# Fitting a minibinder to the sheet of a DUF6314 protein

The target is a DUF6314 family protein from Actinomycetes, or possibly one domain of it. Its binding site consists mostly of beta strands, with a few loop residues, and mixes hydrophobic side chains with polar and charged ones.

Target sequence: MERLPVHPVRDLFCYLRGTWRTTRSLLDRATGTTGTFTGMTIVGPDGARLSWHEEGRISWAGHDGTATRDYFLAPGTDPASALVVFPDGRPFHPLDLAAGSWTAQHLCSPDTYDVHYRAAGADELHIEWSVNGPHKDLLLRSVLTRKGIAE

The starting minibinder has 73 residues: MKERVEVYFPNLEELVANFLAFLELPEELREKFGLSPDEVSVSINNNKVSLEFPPIEEVKKYVEEFLKRRFER

Here is the predicted structure of the unmutated complex.
Amino acid sequence: MERLPVHPVRDLFCYLRGTWRTTRSLLDRATGTTGTFTGMTIVGPDGARLSWHEEGRISWAGHDGTATRDYFLAPGTDPASALVVFPDGRPFHPLDLAAGSWTAQHLCSPDTYDVHYRAAGADELHIEWSVNGPHKDLLLRSVLTRKGIAE
Amino acid sequence: MKERVEVYFPNLEELVANFLAFLELPEELREKFGLSPDEVSVSINNNKVSLEFPPIEEVKKYVEEFLKRRFER
């Protein structure tokens, strides 16, 4: 019997704001190819929204380089919820961490993007993306640790 | 002098998902045109996947056709 810890989040914007050390494993399930992303996730105010900016180094299939990712979070119907949107404002997926975990899906035909969030503590957030499609079978597992924690 | 083409992927999921398809191309070019390993390179930087190859018309046309076939619909 094993249950991973969850940390209910009452105020999502307050929880997410700040800088997070980010490590991510990358797996192509079809070929077994693995990789990593190591960097930072910076979450800051953007008017009524939060900006979500990732930057770091990616090592994938024997190649090494830099990569970034940007989203925004629009306020949801309560403090624990938000709508994650692309930089152009299109909806990506809802997010609600009131229970400390959350699952959502984004359809981008012919591909399906499934995400699982787990707040493991006040300073630790896990995010898992599963991307499935005719030419894609990917698993991305991220651990975000709030910067400024000892170590 | 080398030719260079770049494809931009605005998010990490698309970058990671499509990078492996790009890796098929260096092998195809080596096989089809007899290029040496150091004549074709693929790299990632700033969410762009870049391919460098010799300035040979037939190679360039093959690369353009490959990209259309795999990434443009």

Every structure and effect described here is a prediction, with no binding measurements behind it.

In the starting model, the binder's first helix lies across the target's strands, from target Arg69 to target Trp60 and His63. The binder's second strand and the following loop meet the target around Thr66. Each mutant is made from the running best and compared with it.

## The first helix and its neighboring loops

The first mutation, Asn11→Asp, is predicted to be helpful. In the loop before the helix, binder Asn11 rests against target Arg69, whereas the aspartate only grazes target Arg69, Tyr71 and Phe86. Nearby, binder Glu14 gains a hydrogen bond to target Tyr113 and a salt bridge to Lys136, though it also approaches the target's negative Asp111. These new bonds may explain the gain, as may a negative charge near the arginine. Asp11 is carried forward.

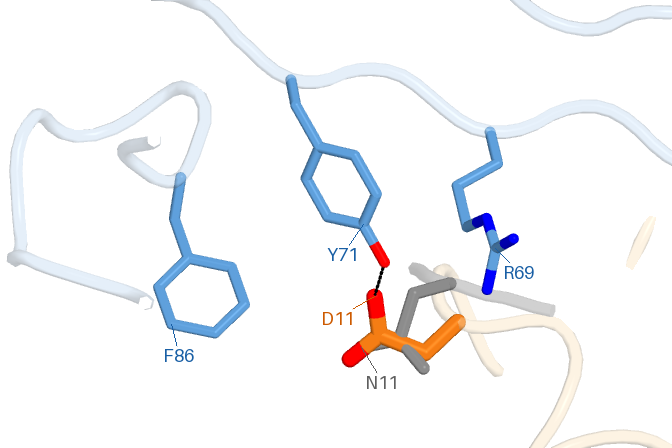
Asn11→Asp, with the old side chain in gray, the new one in orange, and target Arg69, Tyr71 and Phe86 in blue. Dashes in these pictures mark polar contacts in a single prediction; only those that persist from model to model count as bonds in the text.

The Ala17→Ser mutant is predicted to bind worse. Both residues sit against target Lys136, so the contacts do not explain the difference. Serine is more polar and less inclined to form a helix, and either property could matter. Alanine stays.

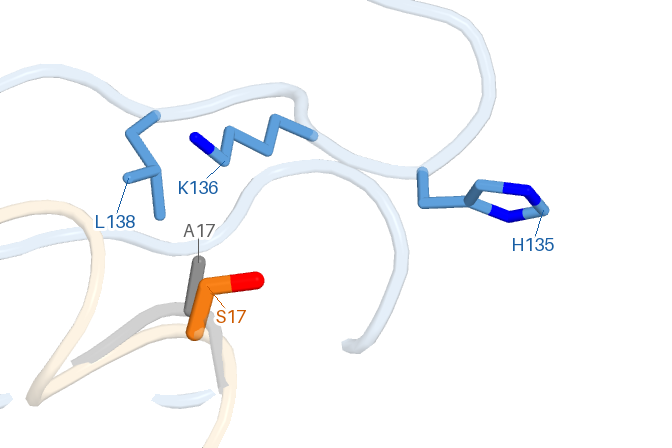
Ala17→Ser beside target His135, Lys136 and Leu138.

Phe19→Met comes out far behind in the prediction. The binder's phenylalanine ring lies against target Trp60, Ala61 and His63, while the mutant cannot be placed reliably on the target. A flexible methionine may be a poor substitute for a flat ring among aromatic neighbors, and Phe19 is retained.

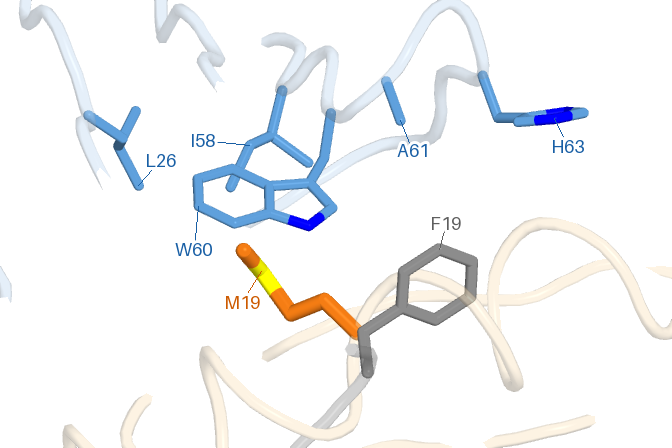
Phe19→Met with target Leu26, Ile58, Trp60, Ala61 and His63.

Together, Val16→Met, Asn46→Leu and Arg70→Ala are predicted to be very harmful. In the running best, Val16 touches target Trp60 and Leu138, loop residue Asn46 hydrogen-bonds through its backbone to target Thr66, and Arg70 on the second helix leans on target His135. With three parts of the interface changed and no trustworthy model of the complex, no single mutation can take the blame. All are dropped.

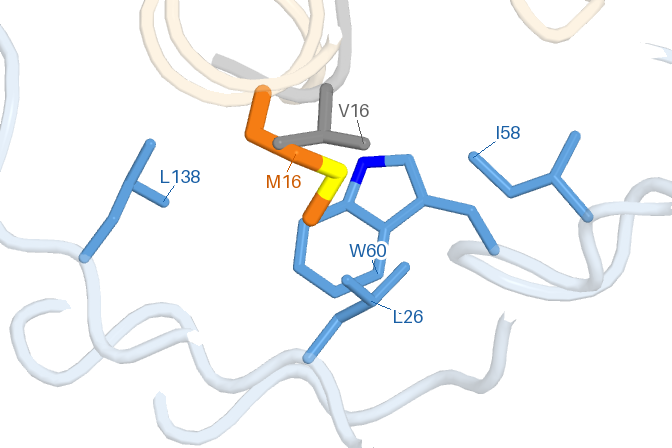
Val16→Met laid onto the earlier design's pose, near target Leu26, Ile58, Trp60 and Leu138.

A mutant combining Glu13→Asp, Ala17→Gly and Phe19→Leu is predicted to bind much worse. Binder Glu13 forms a salt bridge with target Arg69 and lies along Tyr113, Val131 and Leu140, a reach the shorter aspartate may lack. Glycine removes the methyl group next to target Lys136, and leucine removes the ring next to target Trp60. Any of these could contribute, but the mutant's placement is uncertain. It is set aside.

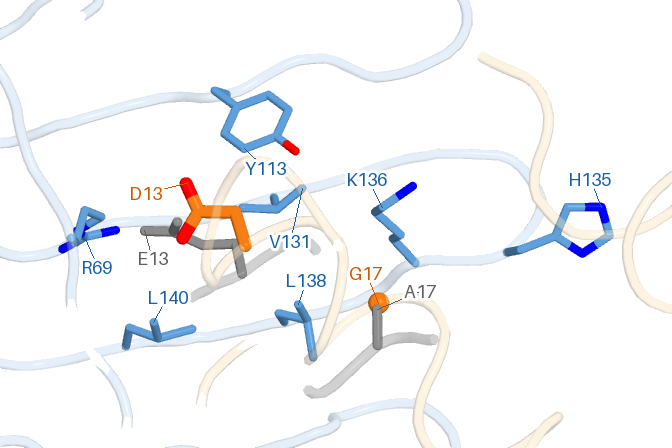
Glu13→Asp and Ala17→Gly laid onto the earlier design's pose, near target Arg69, Tyr113, Val131 and Lys136.

With Glu14→Asp, Leu15→Gly and Leu23→Val, the binder comes out behind in the prediction. Beforehand, Glu14 bonds to target Tyr113 and Lys136, Leu15 skims target Ala67, and Leu23 rests on target His63. The new contacts cannot be read with confidence. Glycine might loosen the helix, although its effect is not isolated, and the running best is unchanged.

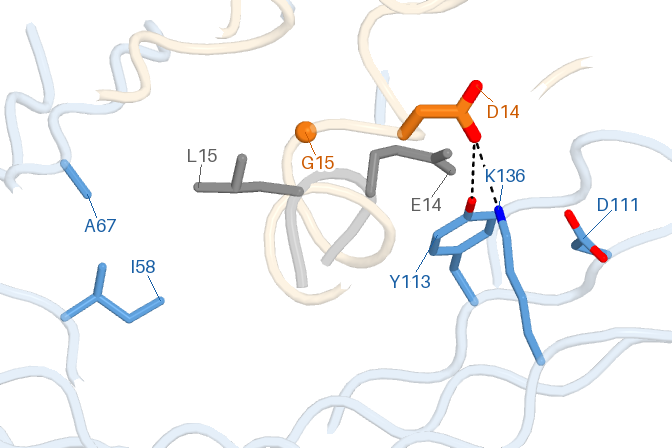
Glu14→Asp and Leu15→Gly with target Ala67, Asp111, Tyr113 and Lys136.

The Leu12→Met mutant is predicted to bind better. At the start of the helix, leucine contacts target Arg24, Phe37, Arg69 and Leu140, and methionine keeps all but Arg24. No added contact explains the gain, but an unbranched, flexible chain may settle more comfortably among these residues. Met12 joins the running best.

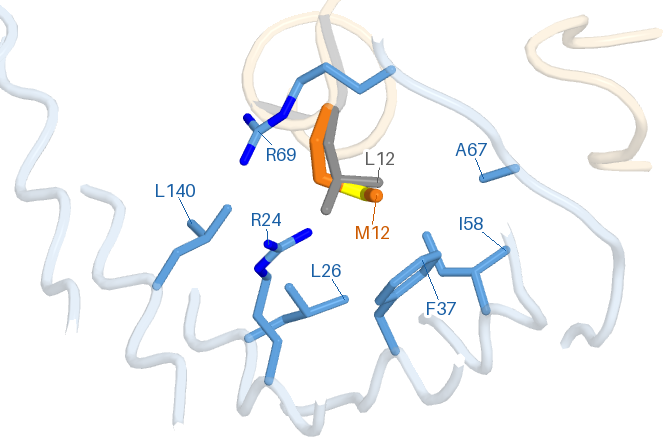
Leu12→Met among target Arg24, Phe37, Arg69 and Leu140.

On this new background, Phe19→Met is predicted to be harmful. Methionine keeps target Trp60 and reaches Ile58, but gives up the ring's contacts with Ala61 and His63. Elsewhere, binder Val16 and Leu23 pick up target Leu26 and His63 respectively, while binder Asn45 loses a hydrogen bond to the backbone of target Thr66. The trade appears to be a poor one, so phenylalanine remains.

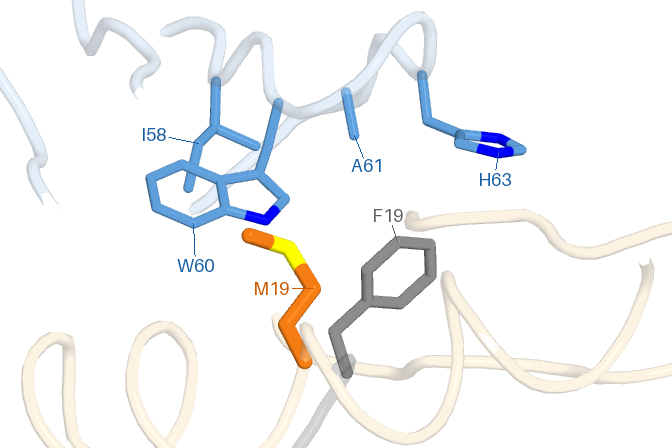
Phe19→Met beside target Ile58, Trp60, Ala61 and His63.

## The second strand and the charges along the helix

Val42→Gly puts the binder far behind in the prediction. Val42, in the second strand, makes a backbone hydrogen bond to target His63, and the mutant has no dependable bound arrangement. Valine favors strands while glycine makes them flexible, so the cost may lie in the binder's own fold. Valine is kept.

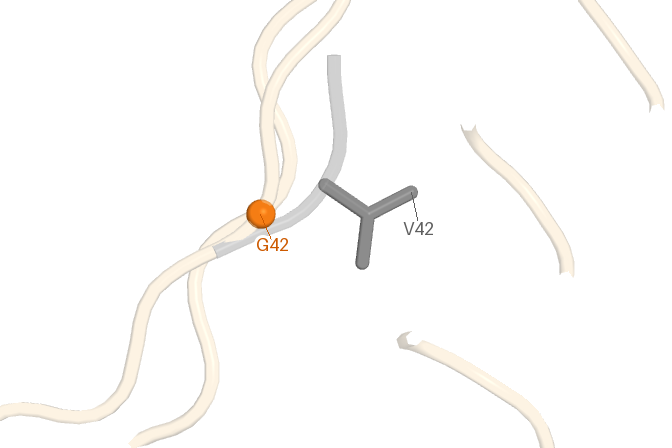
Val42→Gly, with no target residue close enough to be drawn.

The combination of Glu14→Asp, Leu23→Glu and Glu24→Lys is predicted to be very helpful. Binder Asp14 keeps the salt bridge to target Lys136, stays near Asp111 and loses the hydrogen bond to Tyr113. Before and after, binder position 23 only brushes target Ala61 and His63, and position 24 has no consistent partner. Binder Met12 gains contact with target Arg24, and binder Leu20 with target Thr33.

These modest changes do not readily explain so large a gain. Replacing a little-used leucine with a charged residue may suit the helix surface, but the three mutations share the credit, and all are carried forward.

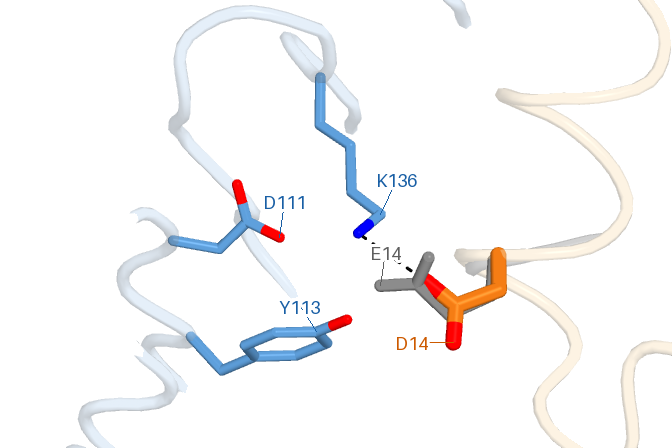
Glu14→Asp with target Asp111, Tyr113 and Lys136.

Applied to the updated running best, Val42→Gly is predicted to be very harmful. Here valine makes only glancing contact with target His63, while glycine forms a backbone hydrogen bond to it. The contacts therefore do not account for the loss, which again suggests a structural role for valine. The mutation is discarded.

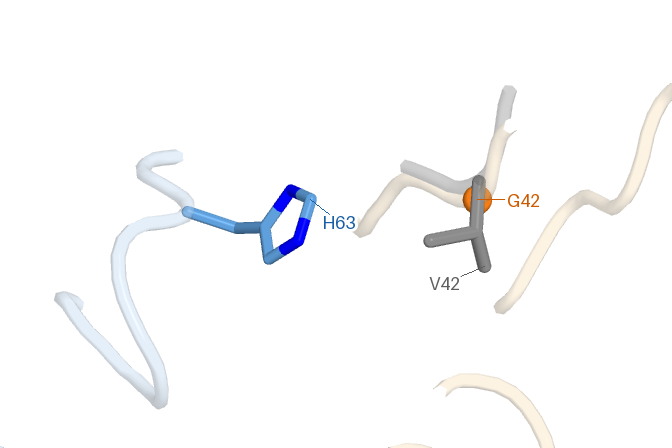
Val42→Gly next to target His63.

The mutant carrying Glu13→Asp, Asp14→Asn and Phe19→Tyr is predicted to bind far worse. It shortens the acid paired with target Arg69, neutralizes the one paired with target Lys136, and adds a hydroxyl to the ring beside target Trp60. Disturbing both salt bridges is a plausible cause, but the modelled complex is too uncertain to show it. None of the three is kept.

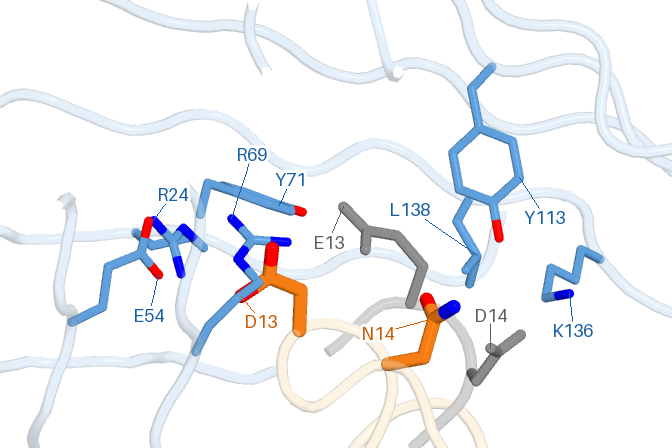
Glu13→Asp and Asp14→Asn laid onto the earlier design's pose, near target Arg69, Tyr71, Tyr113 and Lys136.

## The hydrophobic face of the helix

Val16→Ile, Arg30→Met and Asn46→Asp together come out ahead in the prediction. Isoleucine preserves valine's contacts with target Trp60 and Leu138, including a backbone hydrogen bond to Trp60, and also reaches target Leu26 and Leu140. Binder position 30 has no lasting target contact in either form, and Asp46 keeps the backbone bonds to target Thr66. Fuller packing against the leucines is a likely contributor, though it is not tested alone. All three enter the running best.

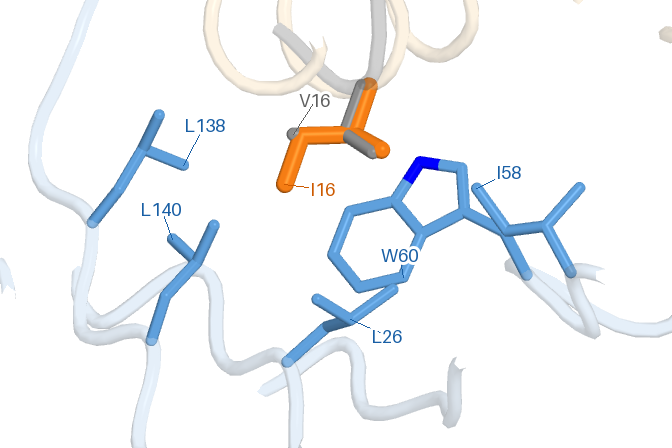
Val16→Ile among target Leu26, Ile58, Trp60, Leu138 and Leu140.

With Met12→Tyr, the binder is predicted to bind much worse. Methionine here touches target Arg24, Phe37 and Leu140. Tyrosine keeps those and adds target Leu26, Ile58, Ala67 and Arg69, while binder Asn45 loses contact with target Gly65. Touching more residues need not mean fitting better: the rigid ring may crowd the site or bury its hydroxyl without a partner. Met12 stays.

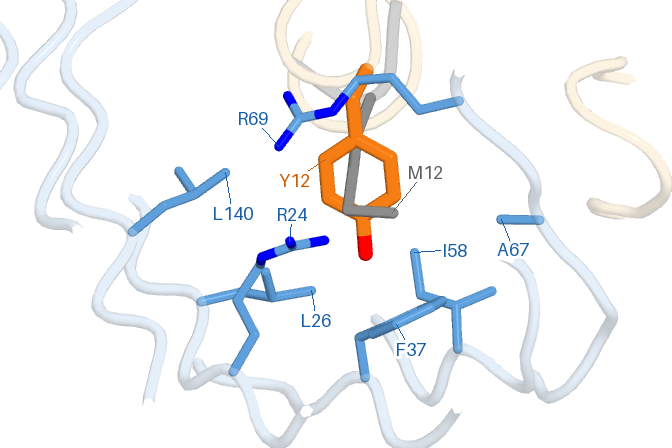
Met12→Tyr with target Arg24, Leu26, Phe37, Ile58, Ala67, Arg69 and Leu140.

Introducing Ile16→Tyr, Phe19→Lys and Glu23→Val is predicted to be strongly harmful. A bulky ring replaces the isoleucine among the target's leucines, a charge replaces the ring against target Trp60, and valine takes a peripheral spot near target His63. The first two seem ill suited to a hydrophobic patch, although no reliable complex emerges to check this. The mutant is dropped.

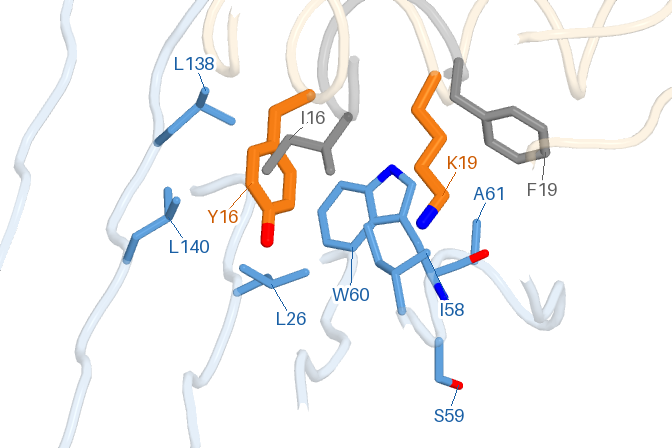
Ile16→Tyr and Phe19→Lys laid onto the earlier design's pose, near target Leu26, Trp60, Leu138 and Leu140.

The mutant with Ile16→Leu, Phe19→Tyr and Arg70→Lys comes out far behind in the prediction. Leucine keeps isoleucine's partners, and tyrosine keeps phenylalanine's while adding a hydrogen bond to target His63. Lysine, however, loses arginine's contact with target His135. Binder Ile44 also parts from target His63, and binder Asn45 from target Gly65 and the backbone of Thr66. These conservative swaps may together shift the binder enough to loosen its strand contacts, and they are not adopted.

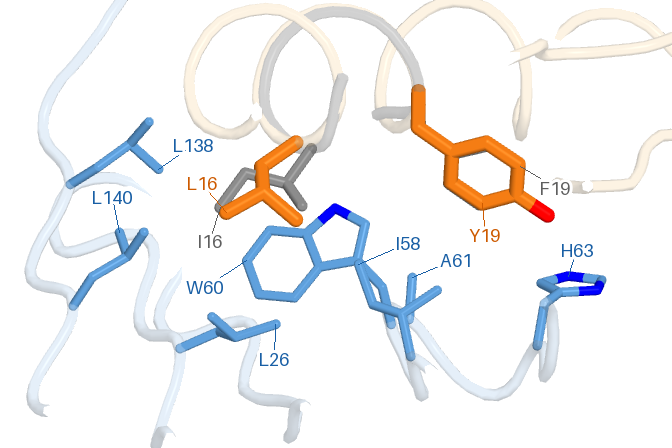
Ile16→Leu and Phe19→Tyr with target Leu26, Trp60, His63, Leu138 and Leu140.

## The whole interface

The overall best design carries Asn11→Asp, Leu12→Met, Glu14→Asp, Val16→Ile, Leu23→Glu, Glu24→Lys, Arg30→Met and Asn46→Asp. It is predicted to bind far better than the starting design, and its interface is modelled with confidence.

Final sequence: MKERVEVYFPDMEDLIANFLAFEKLPEELMEKFGLSPDEVSVSINDNKVSLEFPPIEEVKKYVEEFLKRRFER

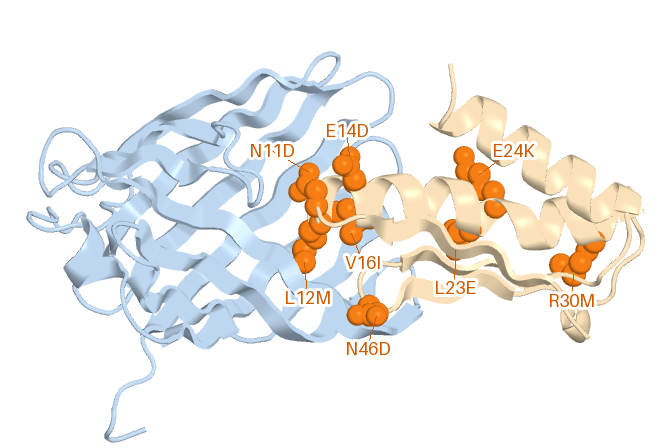
The final complex, with the target in pale blue, the binder in pale orange, and side chains that differ from the start as orange spheres.

The predictions favor a helix that lays a closely fitted hydrophobic face on the target's strands. That means flexible Met12 against target Phe37 and Leu140, a beta-branched residue such as Ile16 among the target's leucines, and Phe19 against target Trp60 and His63. Small Ala17 and nonpolar Leu20 complete the binder's face.

They also favor acids near the target's positive charges, with Asp11 and Glu13 by target Arg69 and Asp14 by target Lys136, although positions 13 and 14 are only changed in combinations. Binder residues 44 to 47 supply a second patch through packing and hydrogen bonds around target Thr66 and Thr68, and binder Arg70 meets target His135.

The single changes to avoid, according to the predictions, are tyrosine at binder position 12, serine at 17, methionine at 19 and glycine at 42. Combined mutants give less direct warnings against shortening Glu13, putting glycine in the helix, or moving away from valine and isoleucine at position 16.